The target is an immunity protein 63 domain-containing protein from Eubacteriales, possibly just one domain of it.

Target sequence: MNAKECMIEADKLLQKWSCYSIENRRYIEKIFNGSNRYDMMLNVDVMQKQAKIYVLERGVTIYEYRTERKEIVIYAVLRDIIGIISDTFIRDSYVDEKGYLHFTENVSNYRKKIADEAFSLMGEPYNEWNRQGIFYLGF

The site is mostly helical, with a short loop. The binder is an antibody Fv with heavy (HC) and light (LC) chains.

Starting design: VH: QVQLVQSGAEVKKPGASVKVSCKAFGYDFEYLAIHWVRQAPGQGLEWVGWILLDDGLTNYAQKFQGRVTMTRDTSISTAYMELSRLRSDDTAVYYCARKESGSLYINIWGQGTMVTVSS VL: DIQMTQSPSSVSASVGDRVTIACRASESSTFTFNWYQQRPGKAPQLLIYAGQLLASGVPSRFSGSGSGTDFTLTINSLQPEDFATYYCQQKKNNLYTFGGGTKLEIK

Predicted structure:
């Protein structure tokens, strides 16, 4: 597996989801090129036989998972980017000056509906892994 | 904070071309898509296409493919839309517009540019 | 490209009335379905996004509902400022499509 193949496949799958715009492809690049500038952001280092999926806090690895399976790398990327996009517009609606938001009752279920739609377009194994609630660690 | 300011009204003859500019003010995003939307007098809104300001990638509605060209000049934060082989039914107000980063919708609009095509 | 069918094309109503505007898309994309309001001589303004979420500063008398391909905009207790043209809009496959519009006029 190599980083470029993972990035191309992730972008191809995300393009099936209408909430992902071509301008968002930079999110994929940042995951793989070490330029994620904020703590608690996903990073992926691809080596010859395996990839390292990890999150840093204050320069310390707080989560790390190693895999030889390209699909696990792609799934981590898909879940991260779907999360970033959906959280961005949900948080704008949730920060409420006037209390008009449907999401005050069930923000978690709204996030789940968004993810379920996105992964249903991306096929297996990603759709089943999303239905099972698998994050990076569920393997 | 972010504003889009468009070039002035144009009057053209059938068969000519028109180039409308859209200058972005306000500091924000490296990955900015500028959309173009037109509206004929008394008619509805019609999406023409978009351009990414950072690398110039474009996407056009099928109806305009082959007649529209979108370009940009990043040194002055300006997008352009050129429509060729003008017809009388191209008479419209042409808006440039954009999304805020991460949003799902267009929410920042230019003031519009009237393009009139008449003989 | 996605086809959007908006109805009615116009409606006359009085201040205080309840109005419902329908929009049908040829393809489903619930979370990228939006409603815009356009007053005469002005650029469109976002009213509702993601099918049902109110844009900032939009009064609660406006509501959106529907999913899949069928969506409605409802205005409860019309105010004088609500007499405008309303457009549905959908994004899918990096393409954007507006409905034909509904002109809301004072009776």
């Amino acid at each position: 597996m190599n980083a470029k193949e993972c990035m191309i496949e992730a972008d191809k799958l995300l393009q099936k989801w209408s909430c992902y715009s071509i301008e968002n492809r930079r999110y994929i690049e940042k995951i793989f090129n070490g330029s994620n500038r904020y703590d608690m952001m996903l990073n992926v280092d691809v080596m010859q036989k395996q990839a390292k999926i990890y999150v840093l806090e204050r320069g310390v690895t707080i989560y790390e998972y190693r895999t030889e399976r390209k699909e696990i790398v792609i799934y981590a990327v898909l879940r991260d980017i779907i999360g970033i996009i959906s959280d961005t517009f949900i948080r704008d609606s949730y920060v409420d000056e006037k209390g008009y938001l449907h999401f005050t009752e069930n923000v978690s279920n709204y996030r789940k509906k968004i993810a379920d739609e996105a992964f249903s377009l991306m096929g297996e194994p990603y759709n089943e892994w999303n239905r099972q609630g698998i994050f990076y660690l569920g393997f | 904070q972010v504003q889009l300011v468009q070039s002035g009204a144009e009057v053209k003859k059938p068969g000519a071309s028109v180039k409308v500019s859209c200058k972005a003010f306000g500091y924000d995003f490296e990955y900015l898509a500028i959309h173009w939307v037109r509206q004929a007098p008394g008619q509805g809104l019609e999406w023409v296409g978009w351009i990414l300001l950072d690398d110039g990638l474009t996407n056009y509605a099928q109806k305009f493919q082959g007649r529209v060209t979108m370009t940009r000049d990043t040194s002055i934060s300006t997008a352009y839309m050129e429509l060729s082989r003008l017809r009388s039914d191209d008479t419209a107000v042409y808006y440039c517009a954009r999304k805020e980063s991460g949003s799902l919708y267009i929410n920042i609009w230019g003031q519009g540019t009237m393009v009139t095509v008449s003989s | 490209d996605i086809q959007m069918t908006q109805s009615p094309s116009s409606v006359s109503a009085s201040v205080g009335d309840r109005v419902t505007i329908a929009c049908r898309a040829s393809e489903s994309s619930t979370f990228t379905f939006n409603w815009y309001q356009q007053r005469p001589g002005k650029a469109p303004q976002l009213l509702i996004y993601a099918g049902q979420l109110l844009a900032s500063g939009v009064p609660s008398r406006f509501s959106g509902s529907g999913s899949g391909t069928d969506f409605t905009l409802t205005i409860n207790s019309l105010q004088p400022e609500d007499f405008a043209t309303y457009y549905c809009q959908q994004k899918k496959n990096n393409l954007y499509t507006f409905g034909g519009g509904t002109k809301l006029e004072i009776k």

Numbering is sequential along each chain, and residues without HC or LC belong to the target. All structures and binding effects here are computed estimates, untested by experiment. Each round alters the parent, the best design so far.

Problem: How do HC Gly102→Ala, LC Ser29→Val and LC Gln52→Ser alter the interaction with the target?

Solution: The predicted interaction is diminished. These changes lie in CDR-H3, CDR-L1 and CDR-L2, but neither design docks reliably, so contacts offer no explanation.

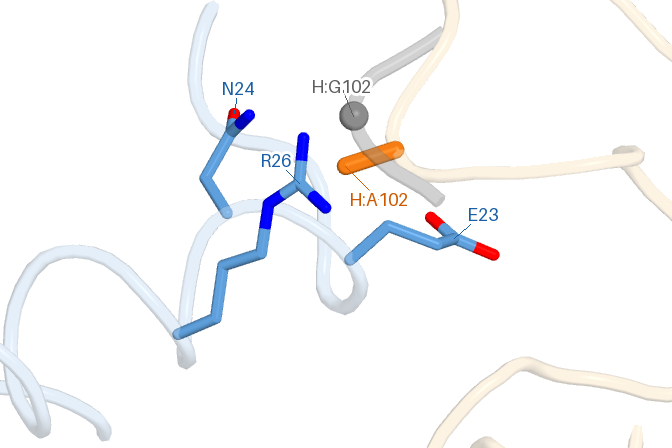
HC Gly102→Ala near Glu23, Asn24 and Arg26, with the old binder overlaid on the new pose, the old side chain gray, the new orange and target residues blue. Throughout, dashed lines are the polar contacts of just the one model drawn; the text goes by what most predictions agree on, which may be fewer bonds.

Problem: Should I expect HC Ala33→Lys, HC Trp50→Ile and LC Gln52→Thr to leave binding intact?

Solution: Expect it to worsen. CDR-H1 gains a charge and CDR-H2 loses an aromatic ring, but the binder's placement remains too uncertain to assign blame.

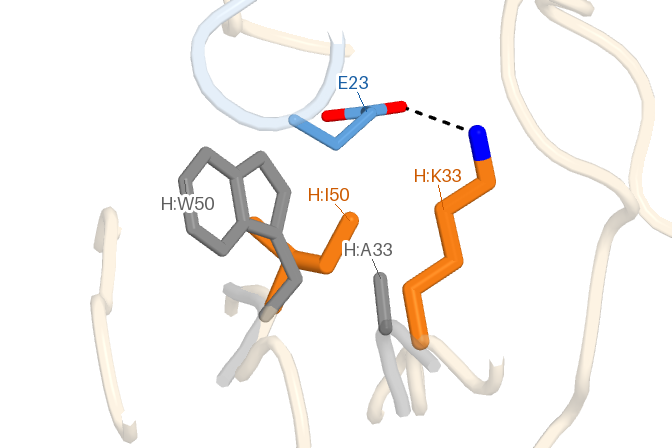
HC Ala33→Lys and HC Trp50→Ile, overlaid near Glu23.

Problem: Suppose HC Ala33→Tyr, LC Lys91→Thr and LC Tyr96→Gln are introduced. What happens to binding?

Solution: It probably weakens. These CDR-H1 and CDR-L3 changes yield no dependable complex to interpret.

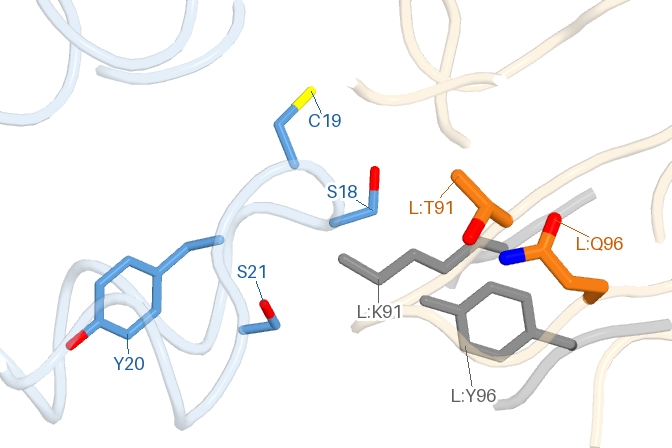
LC Lys91→Thr and LC Tyr96→Gln beside Ser18, Cys19, Tyr20 and Ser21.

Problem: How does HC Ser101→Ile affect the interaction?

Solution: The modelled interaction weakens. A branched hydrophobic side chain here in CDR-H3 leaves the docking unresolved, and the starting design remains the parent.

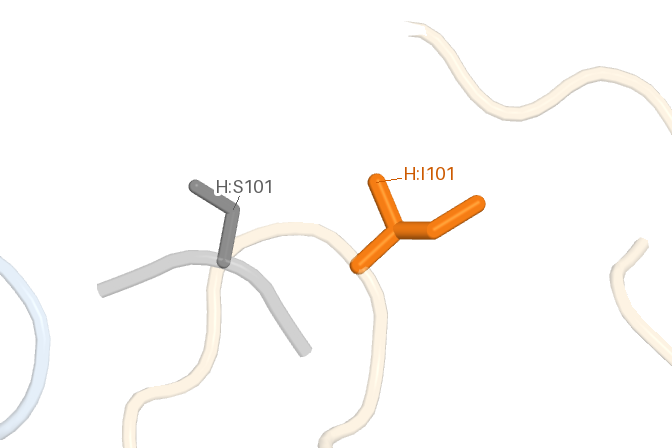
HC Ser101→Ile in overlay, with no target residue close enough to draw.

Problem: Does HC Gly102→Asn leave binding intact, or change it?

Solution: The predicted change is for the better, and this becomes the parent. The binder now has a credible placement, with HC Asn102 grazing Thr88. That contact explains little, though replacing flexible glycine may help CDR-H3 settle.

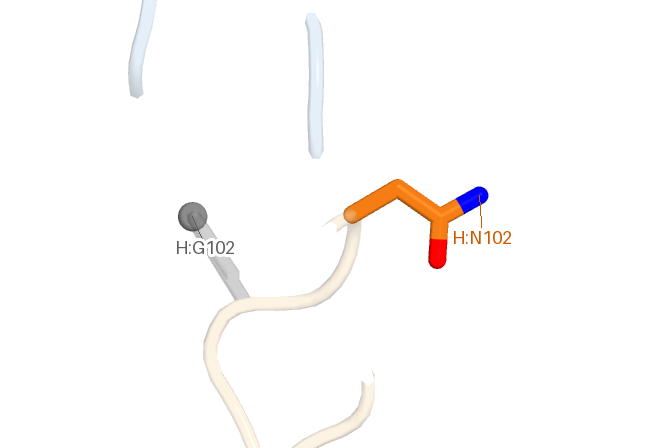
HC Gly102→Asn in overlay, with no target residue drawn.

Problem: Suppose we make HC Ser103→Gly, HC Tyr105→Asp and LC Asn94→Asp. What follows?

Solution: Probably little change in binding, so the parent stays. HC Gly103 brushes Thr88, as serine does, and also Asp92. HC Asp105 loses tyrosine's hydrogen bond to Asp92. LC Asp94 retains the packing on Ile22 and the hydrogen bond to its backbone, and adds packing on Ser21, but sits near negatively charged Glu23. Elsewhere, HC Asp55 switches its salt bridge from Arg25 to Arg26. Gains and losses may cancel.

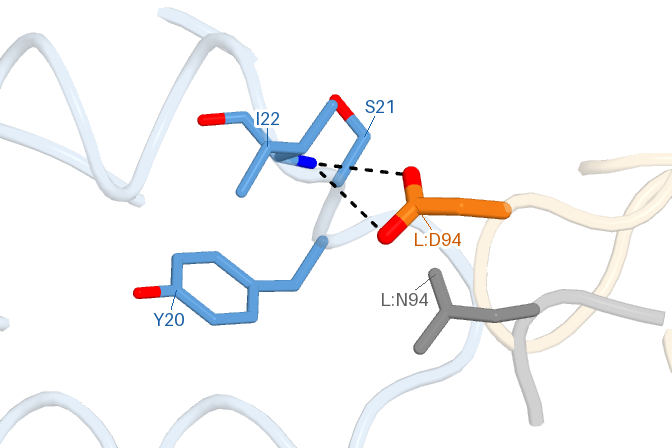
LC Asn94→Asp beside Tyr20, Ser21 and Ile22.

Problem: What does HC Ala33→Ile do to the interaction?

Solution: The predicted interaction is greatly diminished, and the change is dropped. HC Ala33, in CDR-H1, lightly touches Glu23. With isoleucine, reliable docking disappears, perhaps because this parent cannot accommodate the bulk.

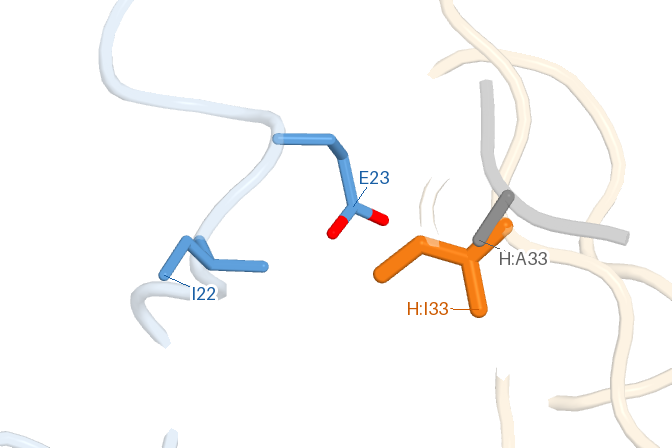
HC Ala33→Ile beside Ile22 and Glu23.

Problem: Should I expect HC Ala33→Ile, HC Glu100→Arg and LC Asn94→Asp together to change binding?

Solution: Expect a large improvement, and all three carry forward. HC Ile33 now rests against Glu23. HC Arg100 replaces a glutamate lacking any stable contact and forms a salt bridge with Asp92, despite nearby Arg91. LC Asp94 again adds packing on Ser21. Meanwhile, HC Asn102 gains hydrogen bonds to Glu23 and Asn24, although HC Asp55 loses Arg25.

The charge reversal is a tempting explanation, but it is never tested alone. Isoleucine's poor showing by itself suggests that these changes depend on one another.

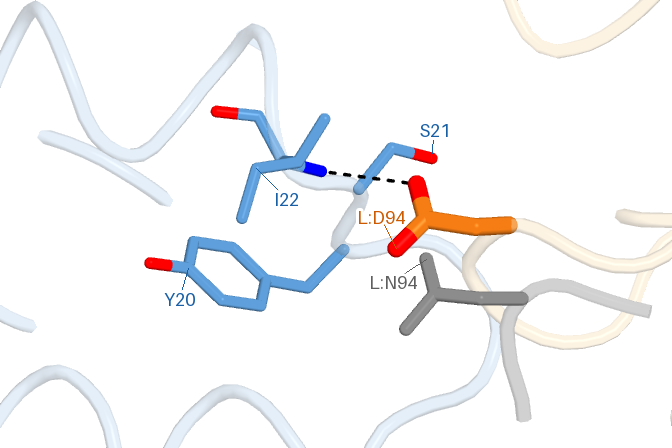
LC Asn94→Asp with Tyr20, Ser21 and Ile22.

Problem: Suppose LC Lys91→Leu is introduced. What happens to binding?

Solution: It likely weakens sharply, so lysine stays. From CDR-L3, LC Lys91 hydrogen-bonds to Ser21 and the backbone of Ser18 and Cys19. Leucine merely skims Ser18. Its side chain cannot donate hydrogen bonds to this loop, which plausibly explains the loss.

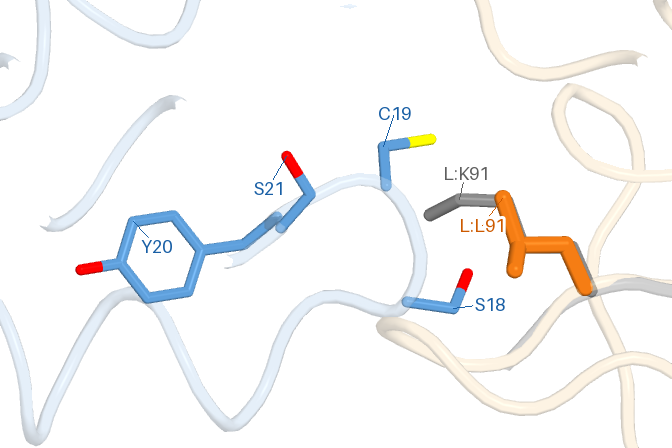
LC Lys91→Leu beside Ser18, Cys19, Tyr20 and Ser21.

Problem: How do HC Leu32→His, HC Ser101→Phe and LC Thr30→Ser alter the interaction?

Solution: They leave the computed interaction about the same, and the parent stands. HC position 32 holds no lasting contact either way. HC Phe101 leans on Glu23, whereas serine only brushes Glu23, Tyr27 and Thr88. LC Ser30 turns a faint contact with Glu117 into a hydrogen bond. Added contacts need not improve a design.

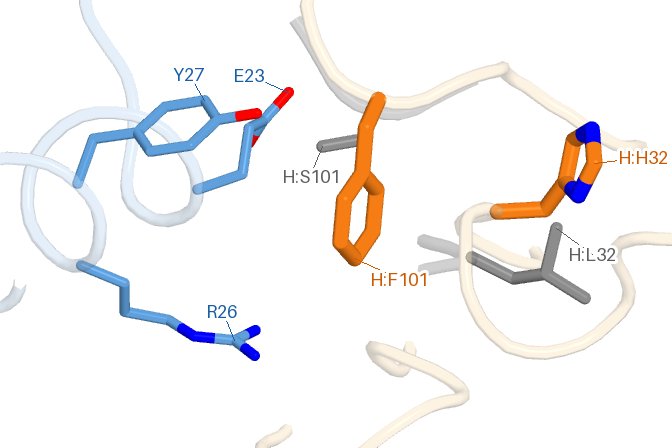
HC Ser101→Phe and HC Leu32→His with Glu23, Arg26 and Tyr27.

Problem: Do HC Asn102→Arg, HC Leu104→Trp and LC Lys91→Ser leave binding intact?

Solution: Predicted binding becomes far worse, and none is kept. HC Arg102 gives up asparagine's hydrogen bonds to Glu23, Asn24 and Tyr27, and scarcely reaches Ile84 and Thr88. LC Ser91 loses lysine's bonds to the loop, probably being too short. HC Trp104 keeps leucine's packing on Cys19 and Phe89, adding Ser21, Ile85 and a hydrogen bond to the Cys19 backbone. Blame cannot be apportioned, though the result echoes the earlier loss of LC Lys91.

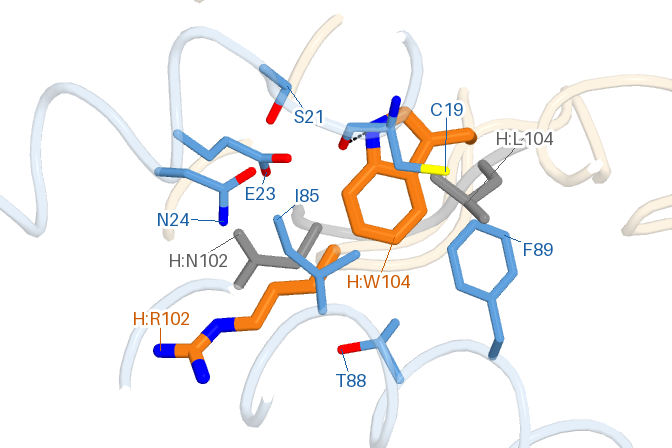
HC Asn102→Arg and HC Leu104→Trp among Cys19, Ser21, Glu23, Asn24, Ile85, Thr88 and Phe89.

Problem: Suppose LC Thr30→Ser is made alone. What happens?

Solution: Binding probably changes little, and threonine stays. Its glancing contact with Glu117 disappears, and serine's earlier hydrogen bond does not recur, suggesting that bond is incidental.

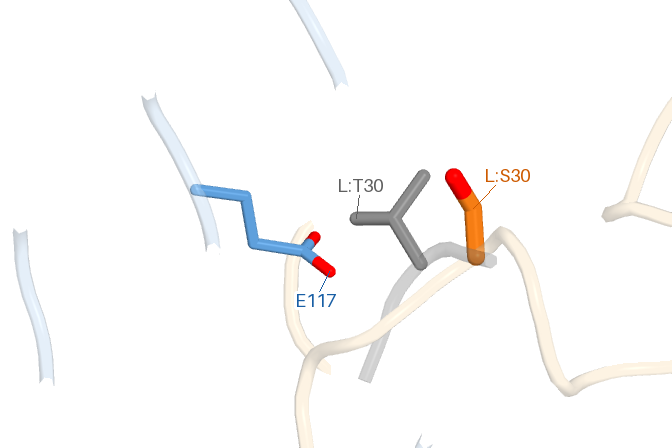
LC Thr30→Ser near Glu117.

Problem: How does HC Glu30→Thr affect the interaction?

Solution: The predicted interaction is essentially unaltered, so the parent remains. Neither side chain engages the target steadily from this CDR-H1 position. HC Leu104 loses its packing on Phe89 without evident cost.

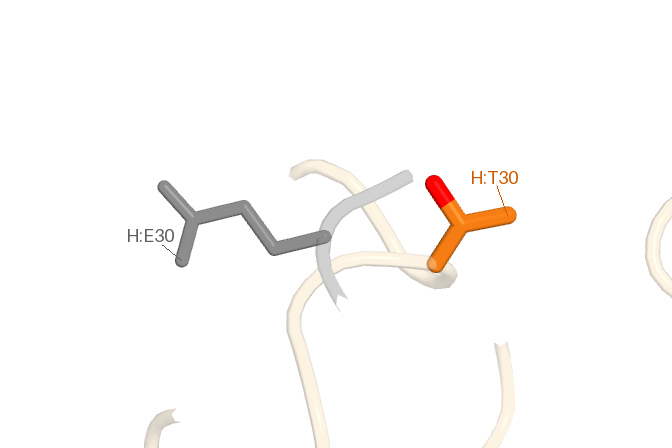
HC Glu30→Thr, with no target residue near enough to show.

Problem: Should I expect HC Lys99→His, LC Tyr49→His and LC Gln52→Leu to change binding?

Solution: Expect it to stay roughly intact, with no new parent. HC His99 loses the salt bridge to Glu23. In the framework, LC His49 only grazes Phe89 and Ser93, where tyrosine packs and hydrogen-bonds. LC Leu52 loses the hydrogen bond to Tyr110. Rearranged CDR-H3 contacts may compensate: HC Asn102 gives up bonds to Glu23 and Asn24 but joins HC Ser101 in bonding to Asp92, while HC Ser103 bonds to Ser21.

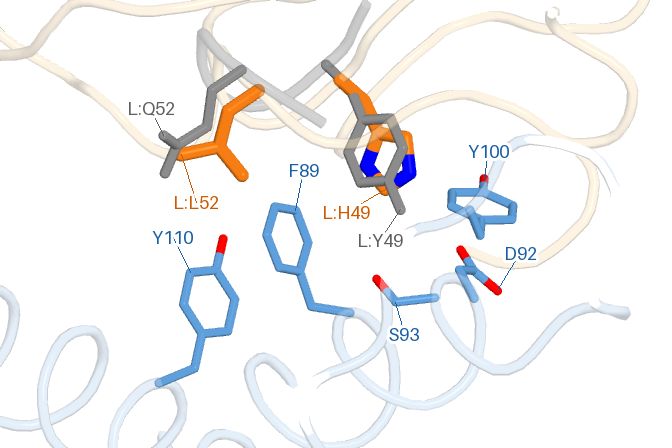
LC Tyr49→His and LC Gln52→Leu with Phe89, Asp92, Ser93, Tyr100 and Tyr110.

Problem: Suppose HC Asp54→Glu, HC Leu57→Glu and HC Ser103→Gly are introduced. What happens to binding?

Solution: It likely improves, and all three are kept. In CDR-H2, the longer HC Glu54 forms a salt bridge with Lys30, whereas aspartate pairs with Arg26. HC Glu57 takes up a salt bridge with Arg26 while preserving leucine's packing on Ile22. HC Gly103, like serine, only brushes Glu23 and Thr88. Better coverage of the basic patch is a plausible cause, though no change is isolated.

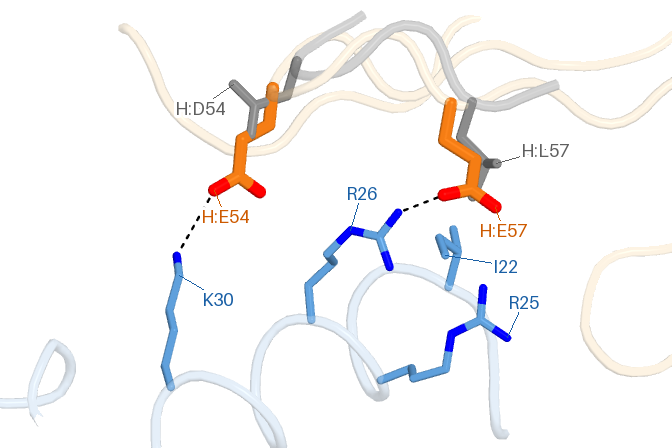
HC Leu57→Glu and HC Asp54→Glu with Ile22, Arg25, Arg26 and Lys30.

This design is the overall best, predicted to bind far better than the start. It carries HC Ile33, HC Glu54, HC Glu57, HC Arg100, HC Asn102, HC Gly103 and LC Asp94.

Final design: VH: QVQLVQSGAEVKKPGASVKVSCKAFGYDFEYLIIHWVRQAPGQGLEWVGWILLEDGETNYAQKFQGRVTMTRDTSISTAYMELSRLRSDDTAVYYCARKRSNGLYINIWGQGTMVTVSS VL: DIQMTQSPSSVSASVGDRVTIACRASESSTFTFNWYQQRPGKAPQLLIYAGQLLASGVPSRFSGSGSGTDFTLTINSLQPEDFATYYCQQKKNDLYTFGGGTKLEIK

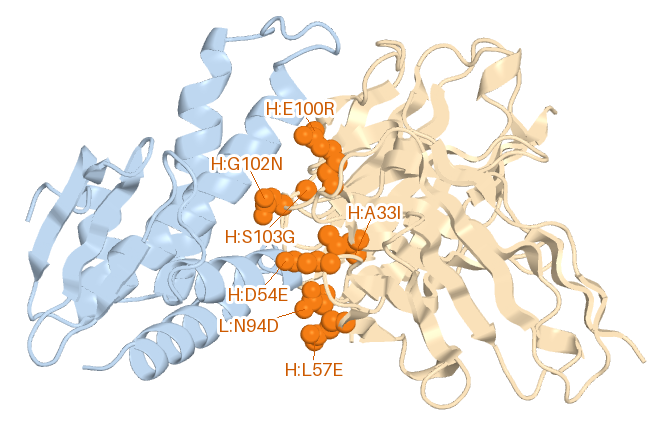
The final complex, with the target pale blue, the binder pale orange and changed side chains as orange spheres.

The predictions favor hydrogen bonds to the target's backbone from Gln15 to Ile22, supplied by LC Lys91, LC Asn93 and LC Asp94. They also favor complementary charges: acids at HC positions 54, 55 and 57 facing Arg26 and Lys30, and HC Arg100 facing Asp92. Compact, polar HC Asn102 suits Glu23 and Asn24. Hydrophobic packing completes the modelled interface, with HC Trp50 on Ile22, HC Leu104 on Cys19 and Ile85, and LC Phe31 and LC Leu53 on Phe89 and Tyr110.

The predictions argue against replacing LC Lys91 with a short or nonpolar side chain, and against introducing HC Ile33 without its accompanying changes.